# Reading a minibinder's interface with a release factor-like protein

The surface this binder covers is a stretch of β-strands and a short helical turn, where exposed nonpolar side chains lie between an arginine and a glutamate. It belongs to a peptide chain release factor-like protein from a Planctomycetaceae bacterium.

Target sequence: MACVCWEVAMTEVAAFTSHPATWSEEKLLSQCVSRRQRRSGPGGQHRNKVETAVIYLHEPSSLTGSANEKRSQEANRKAALFRLRVNLALQIRCTAQTDCSQLWLSRTNQGRLKVRPTHTDFPALLSEALDAVMADSGSLELAAVKFQCTKSQLFKFLRLEPRAARQVNDLRIAHGMKRLK

Starting binder, 94 residues: SFLEHMAYLSSKMKREFKKEGISDERIQELLREAVRLAMDRLFGPGPNGGRHYDYEPDEDDEESDEEWFRKIMEERRKQMDKAMEEIFEELMNQ

Computed backbone of the complex, before any changes:
Amino acid sequence: MACVCWEVAMTEVAAFTSHPATWSEEKLLSQCVSRRQRRSGPGGQHRNKVETAVIYLHEPSSLTGSANEKRSQEANRKAALFRLRVNLALQIRCTAQTDCSQLWLSRTNQGRLKVRPTHTDFPALLSEALDAVMADSGSLELAAVKFQCTKSQLFKFLRLEPRAARQVNDLRIAHGMKRLK
Amino acid sequence: SFLEHMAYLSSKMKREFKKEGISDERIQELLREAVRLAMDRLFGPGPNGGRHYDYEPDEDDEESDEEWFRKIMEERRKQMDKAMEEIFEELMNQ
């Protein structure tokens, strides 16, 4: 039943011309609301507990990103937004672009994509790779050509986010392909 | 979720267009336009769009994040219902 819900949501979200995980911060936040705990008490001197937590809600997707473990509200804000972008990359499928993005090219050196899963560019790259691979039933053949890398290198990148690798493998198995390691 | 509700409303609108005898090809064009118009009305450029969001507690600190989230999503559902109904009438008139 989860697959059915995903396919319907993907159809309606396909009206987006580009993946929300790739948008500028300003554009993405225009579709978000946020919550920070603020004290309405006397003088506002009890900031530690409530002013450091940040939650973003992306309204069209109902997906969230949150953080409360960093020492400053700005650090939590950045972490919350990063987590939201990763969740968007995992949960929202957009039409795969014909050409490899400029961002992907800038992070590739001689066919090797070098990006840590904590890098700010990671969610956008993840969304791009998943859109391409999932559109081809989990096959990496055409995506690897577009991204100018090997299938092994592409899957190594996807494995940086275990949930992404699982999604790809689940789809591959559903279409009679071998699970990738 | 918001997108699931949009899909539901789109399916309902599709059924109404079919009752009016509109061709399948035209229905798809109308549904794409309806979704685009709805998204624009709810999230498009305007005094509040595009730049920043304001961090502002709407109520006292007793409200949980889950209650706040629920209220926001319920309000957006109502706005979506209204927007889709208005858009349907507009599209049926031209």
């Amino acid at each position: 039943m989860a697959c059915v819900c995903w396919e319907v949501a993907m159809t309606e979200v396909a009206a987006f011309t580009s993946h929300p995980a790739t948008w500028s911060e300003e554009k993405l936040l225009s579709q978000c609301v946020s919550r920070r705990q603020r004290r309405s008490g006397p003088g506002g001197q009890h900031r530690n507990k409530v002013e450091t937590a940040v939650i973003y809600l992306h309204e069209p997707s109902s997906l969230t990103g949150s953080a409360n473990e960093k020492r400053s509200q700005e650090a939590n804000r950045k972490a919350a937004l990063f987590r939201l972008r990763v969740n968007l990359a995992l949960q929202i499928r957009c039409t795969a672009q014909t050409d490899c993005s400029q961002l992907w090219l800038s992070r590739t050196n001689q066919g090797r994509l070098k990006v840590r899963p904590t890098h700010t560019d990671f969610p956008a790259l993840l969304s791009e790779a998943l859109d391409a691979v999932m559109a081809d039933s989990g096959s990496l053949e055409l995506a690897a050509v577009k991204f100018q890398c090997t299938k092994s290198q592409l899957f190594k990148f996807l494995r940086l986010e275990p949930r992404a690798a699982r999604q790809v493998n689940d789809l591959r198995i559903a279409h009679g392909m071998k699970r990738l390691k | 979720s918001f997108l699931e509700h949009m899909a539901y409303l789109s399916s309902k609108m599709k059924r109404e267009f079919k009752k009016e005898g509109i061709s399948d090809e035209r229905i798809q064009e109308l549904l794409r336009e309806a979704v685009r118009l709805a998204m624009d009305r709810l999230f498009g450029p305007g005094p509040n769009g595009g730049r920043h969001y304001d961090y502002e507690p709407d109520e006292d600190d007793e409200e949980s994040d889950e209650e706040w989230f629920r209220k926001i999503m319920e309000e957006r559902r109502k706005q979506m219902d209204k927007a889709m109904e208005e858009i349907f009438e507009e599209l049926m008139n031209q």

All structures and binding effects here come from a model that predicts and scores interfaces, not from measurement.

Initially, the binder's Phe2, Leu3, Met39 and Phe43 gather around target Pro60, while its third helix lies across target Val33, Arg35, Leu57 and Glu59. Each design mutates the running best, which begins as this binder.

## Histidine in place of Arg51, leucine in place of Ser64

What comes of changing two loop residues together? The design is far inferior by the score and has no reliable pose. Previously, Arg51 made no steady contact and Ser64 only grazed target Arg35, so the contacts explain little.

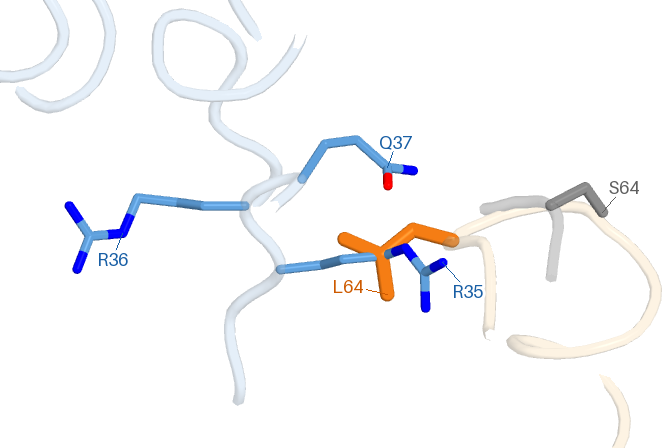
Leucine in place of Ser64, overlaid on the earlier pose, with the old side chain gray, the new one orange, and target Arg35, Arg36 and Gln37 blue. The close-ups each come from a single predicted structure, whose polar contacts are dashed; the description keeps to bonds found in a majority of the models.

## Arginine in place of Phe43

Can arginine stand in for this second-helix ring? It is predicted to impair binding. Phe43 rests against target Gln31, Glu59 and Pro60, whereas the mutant cannot be placed with confidence. A flexible, charged chain probably covers proline poorly, even with a glutamate nearby.

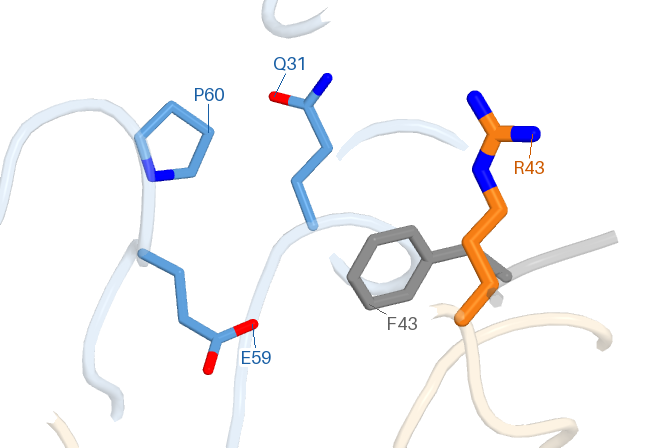
Arginine in place of Phe43, beside target Gln31, Glu59 and Pro60.

## Leucine in place of Phe2

How does leucine fare at the start of the first helix? The modelled interaction gets stronger, and this design becomes the running best. Leu2 keeps the packing against target Glu59 and Pro60, and trades a hydrogen bond to target Ser62 for a backbone-to-backbone one with Pro60.

Binder Met39 leaves that proline, but Ser1, Tyr53 and Glu56 gain contacts with target Ser61, Ser34 and Arg38, respectively. The smaller side chain may let the binder settle differently.

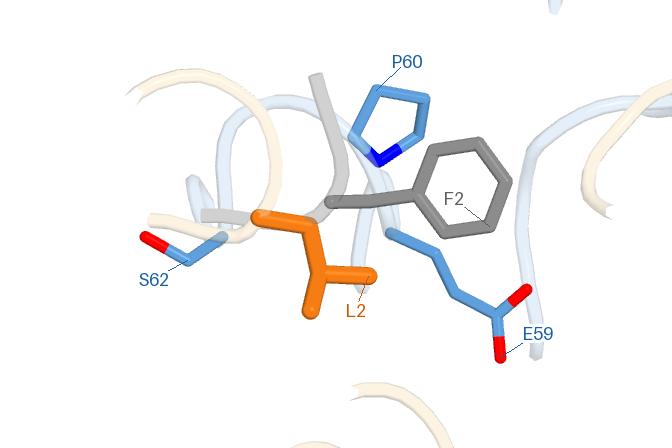
Leucine in place of Phe2, with target Glu59, Pro60 and Ser62.

## Threonine in place of Ser1, glutamine in place of Phe43

What about these two polar replacements? Together they are computed to be strongly unfavorable. Ser1 lay against target Ser61 and Phe43 against the Pro60 patch; now no dependable pose emerges. Given the arginine result, the missing ring is the likelier cause, though neither mutation is tested alone.

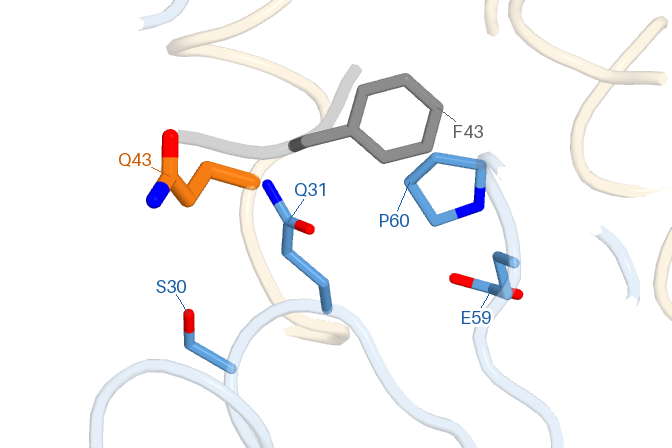
Glutamine in place of Phe43, near target Ser30, Gln31, Glu59 and Pro60.

## Histidine in place of Leu3, isoleucine in place of Val35

Suppose the first two helices each take a mutation? The modelled interaction gets much weaker. His3 keeps the backbone bond to target Pro60, but its packing moves from target Phe16 and Pro60 to Trp6 and Met10. Ile35 loses valine's contact with target Val13, and binder Leu2 loses its backbone bond. Either mutation could be responsible.

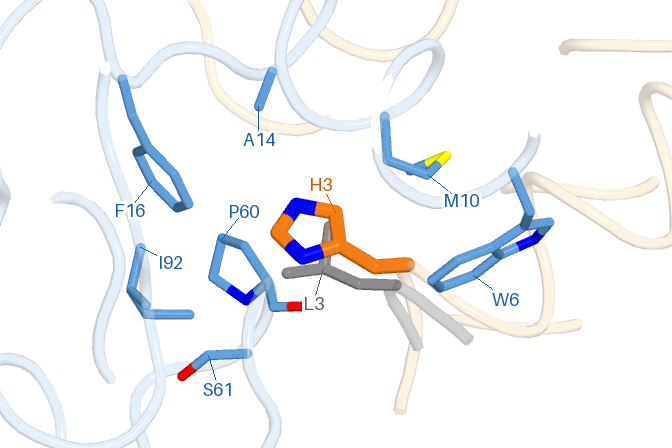
Histidine in place of Leu3, among target residues including Trp6, Met10, Phe16 and Pro60.

## Leucine in place of Phe43

Is nonpolar character enough at binder position 43? Leucine is predicted to be harmful. It still meets target Glu59 and Pro60 but no longer reaches Gln31. All three replacements tried here fit the inference that this patch prefers a broad aromatic face.

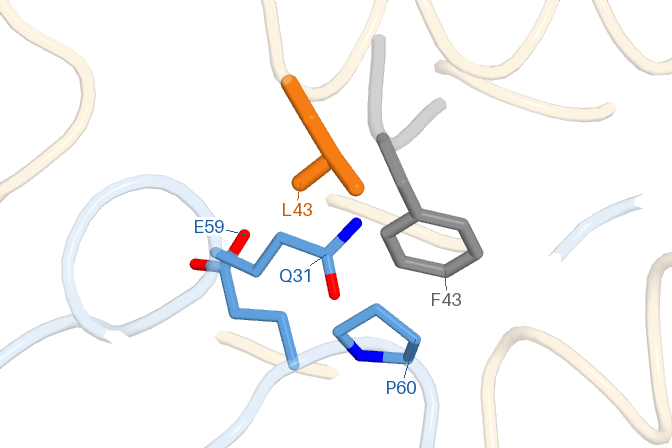
Leucine in place of Phe43, with target Gln31, Glu59 and Pro60.

## Alanine in place of Pro57

What happens when the binder's strand gives up a proline? The score hardly moves, and the running best stands. Proline only brushed target Arg35 and Arg36, while alanine, which has a backbone NH to donate, bonds to the backbone of target Arg36 and Arg38. Extra hydrogen bonds need not mean better predicted binding.

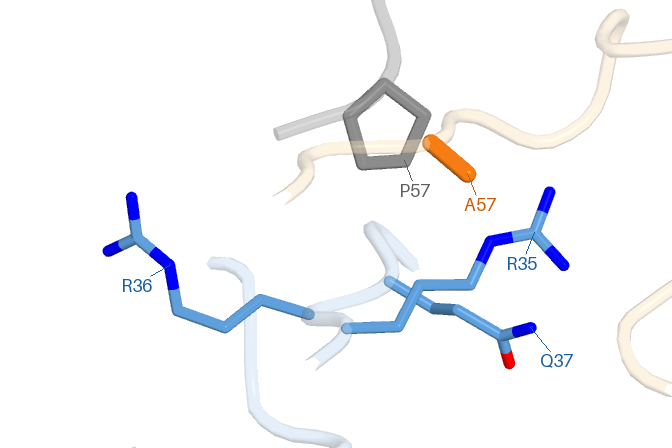
Alanine in place of Pro57, alongside target Arg35, Arg36 and Gln37.

## Phenylalanine in place of Trp68

Does ring size matter in the third helix? Phenylalanine is predicted to improve binding and is carried forward with Leu2. Tryptophan spanned target Val33, Ser34, Arg35 and Leu57; phenylalanine touches only Arg35. Binder Glu63 loses its salt bridge, but Tyr55 moves from target Arg35 to Val33, and binder Pro57 settles against Arg35. Perhaps the smaller ring leaves room for the binder's strand.

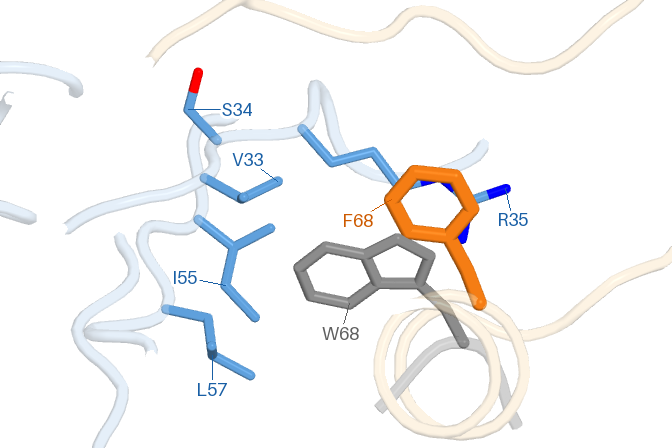
Phenylalanine in place of Trp68, with target Val33, Ser34, Arg35, Ile55 and Leu57.

## Valine in place of Arg32

What does removing this second-helix charge do? It is predicted to be harmless, with no gain to keep. Arginine only skimmed target Val13 and valine makes no lasting contact, which suggests a peripheral position.

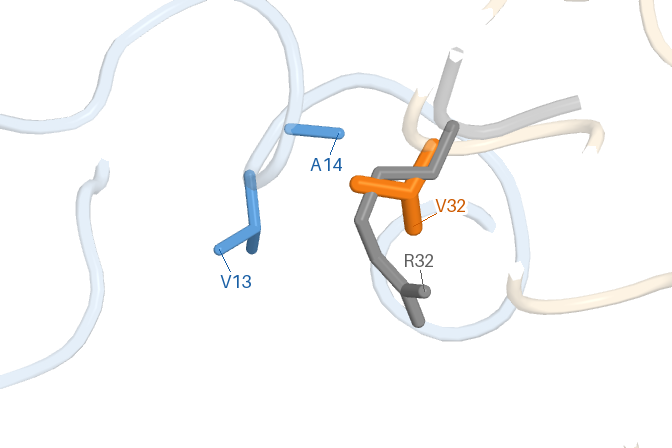
Valine in place of Arg32, near target Val13 and Ala14.

## Histidine in place of Arg51, glutamate in place of Asp54

How does the loop histidine combine with a longer acid in the strand? The pair is computed to be about neutral and is left behind. Binder position 51 stays at the fringe, near target Ser30. Glu54 retains the salt bridge to target Arg36 but drops the hydrogen bond to Ser34. Histidine's tolerance here casts suspicion on Leu64 in the first design.

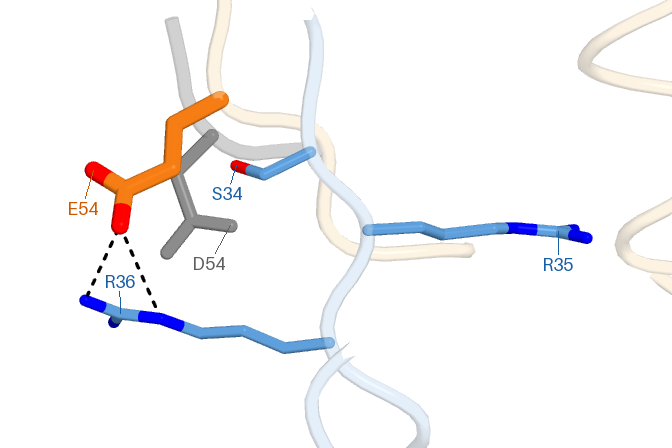
Glutamate in place of Asp54, beside target Ser34, Arg35 and Arg36.

## Valine in place of Ala38

Will extra bulk in the second helix register? Predicted binding is essentially unchanged, so alanine stays. Neither residue steadily touches the target. Elsewhere, target Arg36 gains packing from binder Asp54 and loses its salt bridge with binder Glu56.

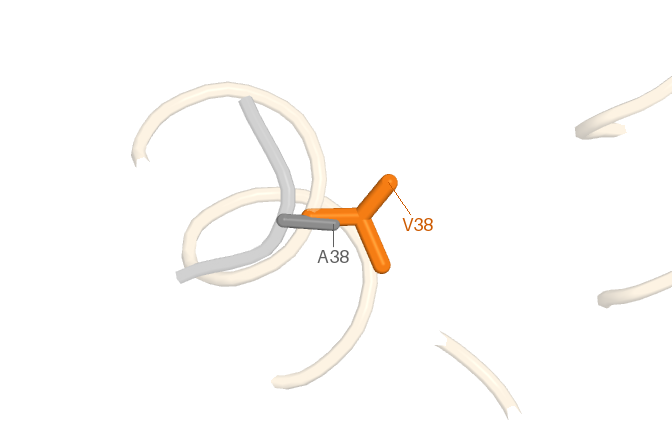
Valine in place of Ala38, with no target residue close enough to draw.

## Aspartate in place of Phe68

What if this ring becomes an acid? The mutation is predicted to be very harmful. Asp68 forms a salt bridge with target Arg35, where phenylalanine packed, but the binder shifts and its Asp54 and Tyr55 lose hydrogen bonds to target Ser34. A charge pair apparently cannot replace the ring's bulk.

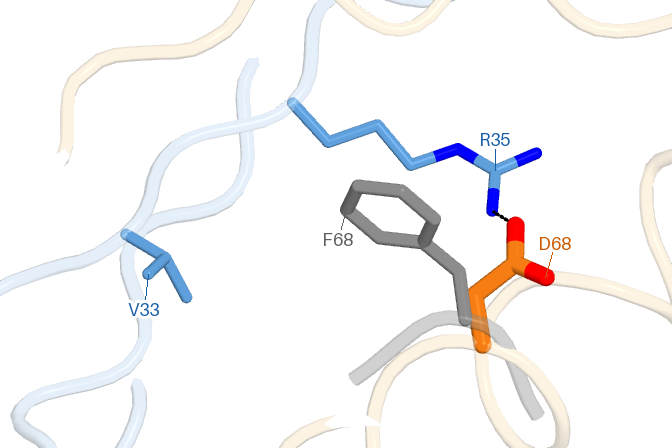
Aspartate in place of Phe68, with target Val33 and Arg35.

## Aspartate in place of Ser64

And an acid in the loop before the third helix? By the score, this design is far inferior. Serine's backbone bonded to target Arg35; with aspartate, the binder's placement becomes uncertain. Taken with the leucine design, this suggests that the loop's shape depends on a small, neutral residue.

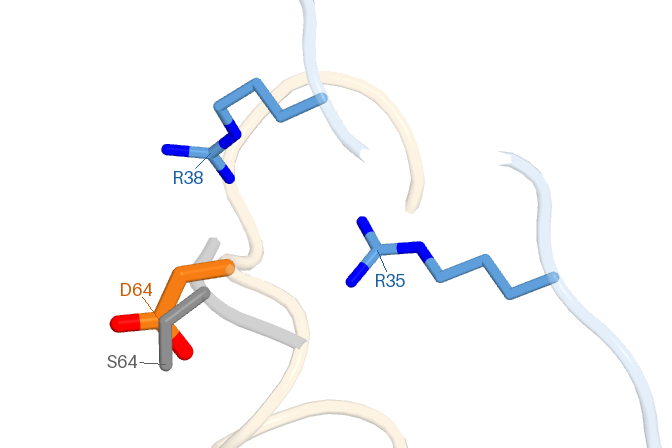
Aspartate in place of Ser64, overlaid on the earlier pose near target Arg35 and Arg38.

## Isoleucine in place of Glu56

Does the strand need this charge? The modelled interaction holds about steady, and the running best is unchanged. Isoleucine gives up the salt bridge to target Arg36 but still lies against that residue, so packing may suffice here.

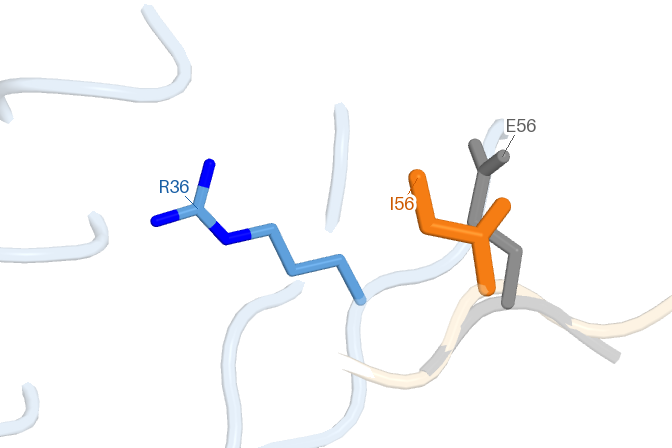
Isoleucine in place of Glu56, next to target Arg36.

## Glutamate in place of Met73

Can glutamate serve at this third-helix position? It is predicted to impair binding severely. Methionine leaned on target Leu57 and Glu59, and the mutant has no trustworthy pose. A carboxylate would plausibly shed water at a cost beside the leucine and be repelled by the glutamate.

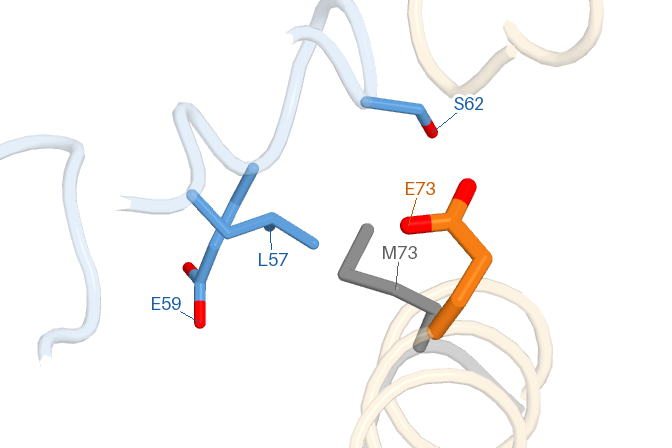
Glutamate in place of Met73, overlaid on the earlier pose with target Leu57, Glu59 and Ser62.

## Phenylalanine in place of Met73

What of a ring at the same spot? It scores about level with the running best and is not adopted. Phe73 leaves target Leu57 and Glu59 and just grazes Ser62. The binder shifts, exchanging hydrogen bonds to target Ser34 for backbone bonds to Ser30 and Cys32. Similar scores can thus hide different poses.

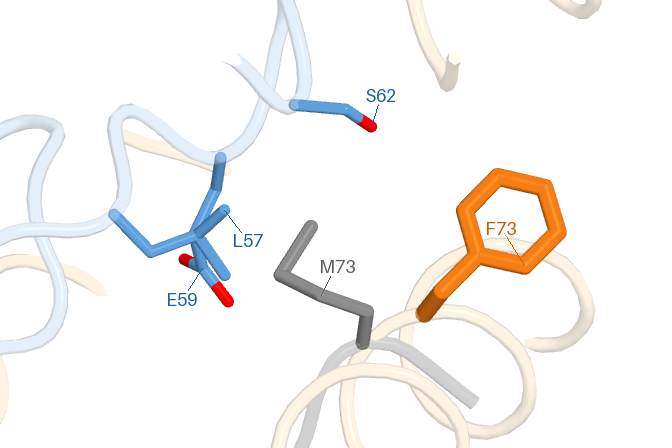
Phenylalanine in place of Met73, with target Leu57, Glu59 and Ser62.

## Arginine in place of Tyr53, alanine in place of Pro57

What if the strand's alanine returns with an arginine? This design is superior by the score and becomes the running best. Arg53 keeps tyrosine's backbone pairing with target Ser34, adding packing against Val33 and a salt bridge to Glu59. Ala57 lies against target Arg35, as proline did, and again bonds to the backbone of Arg36 and Arg38.

Alanine alone was neutral in an earlier background, so the gain may come from arginine or from the combination.

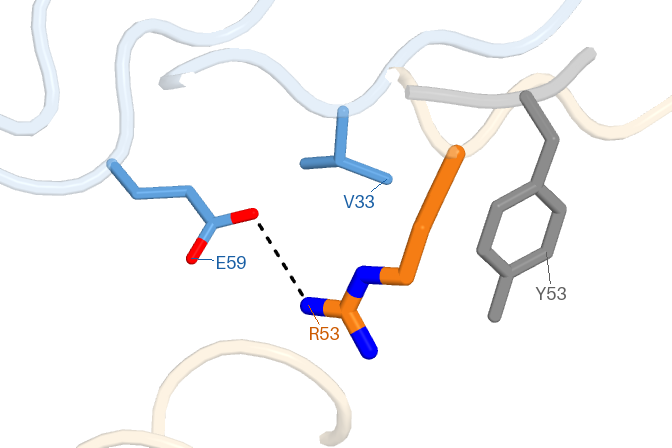
Arginine in place of Tyr53, with target Val33 and Glu59.

## What does this target want from a binder?

The best design overall, far superior to the start by the score, carries Leu2, Arg53, Ala57 and Phe68.

Its sequence: SLLEHMAYLSSKMKREFKKEGISDERIQELLREAVRLAMDRLFGPGPNGGRHRDYEADEDDEESDEEFFRKIMEERRKQMDKAMEEIFEELMNQ

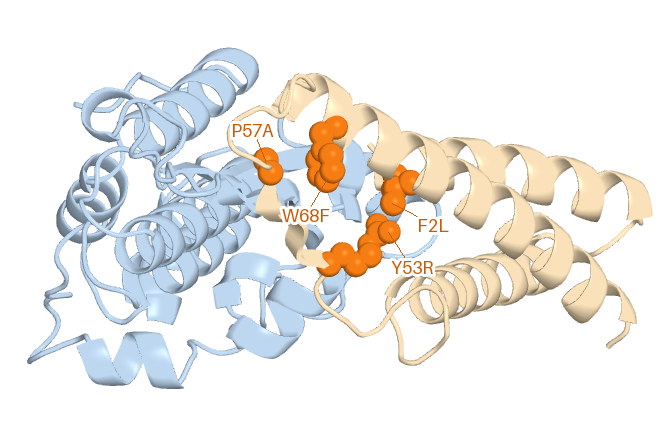
The final complex, with the target pale blue, the binder pale orange, and side chains that differ from the start as orange spheres.

Around target Pro60, the predictions favor nonpolar cover from the binder: leucines at positions 2 and 3 and phenylalanine at 43. Along target Ser34 to Arg38, they favor a strand paired through the backbones of binder Arg53, Tyr55 and Ala57, with the arginine also reaching target Glu59. Near target Arg35, they favor serine at binder position 64 and phenylalanine over tryptophan at 68. Binder position 73, by target Leu57 and Glu59, is best kept nonpolar.

The predictions argue against acids at binder positions 64, 68 and 73, against losing the ring at 43, and against combining His3 with Ile35. Positions 32, 38 and 56 tolerate the replacements tried. Charge appears most useful where it adds to packing and backbone pairing while leaving both intact.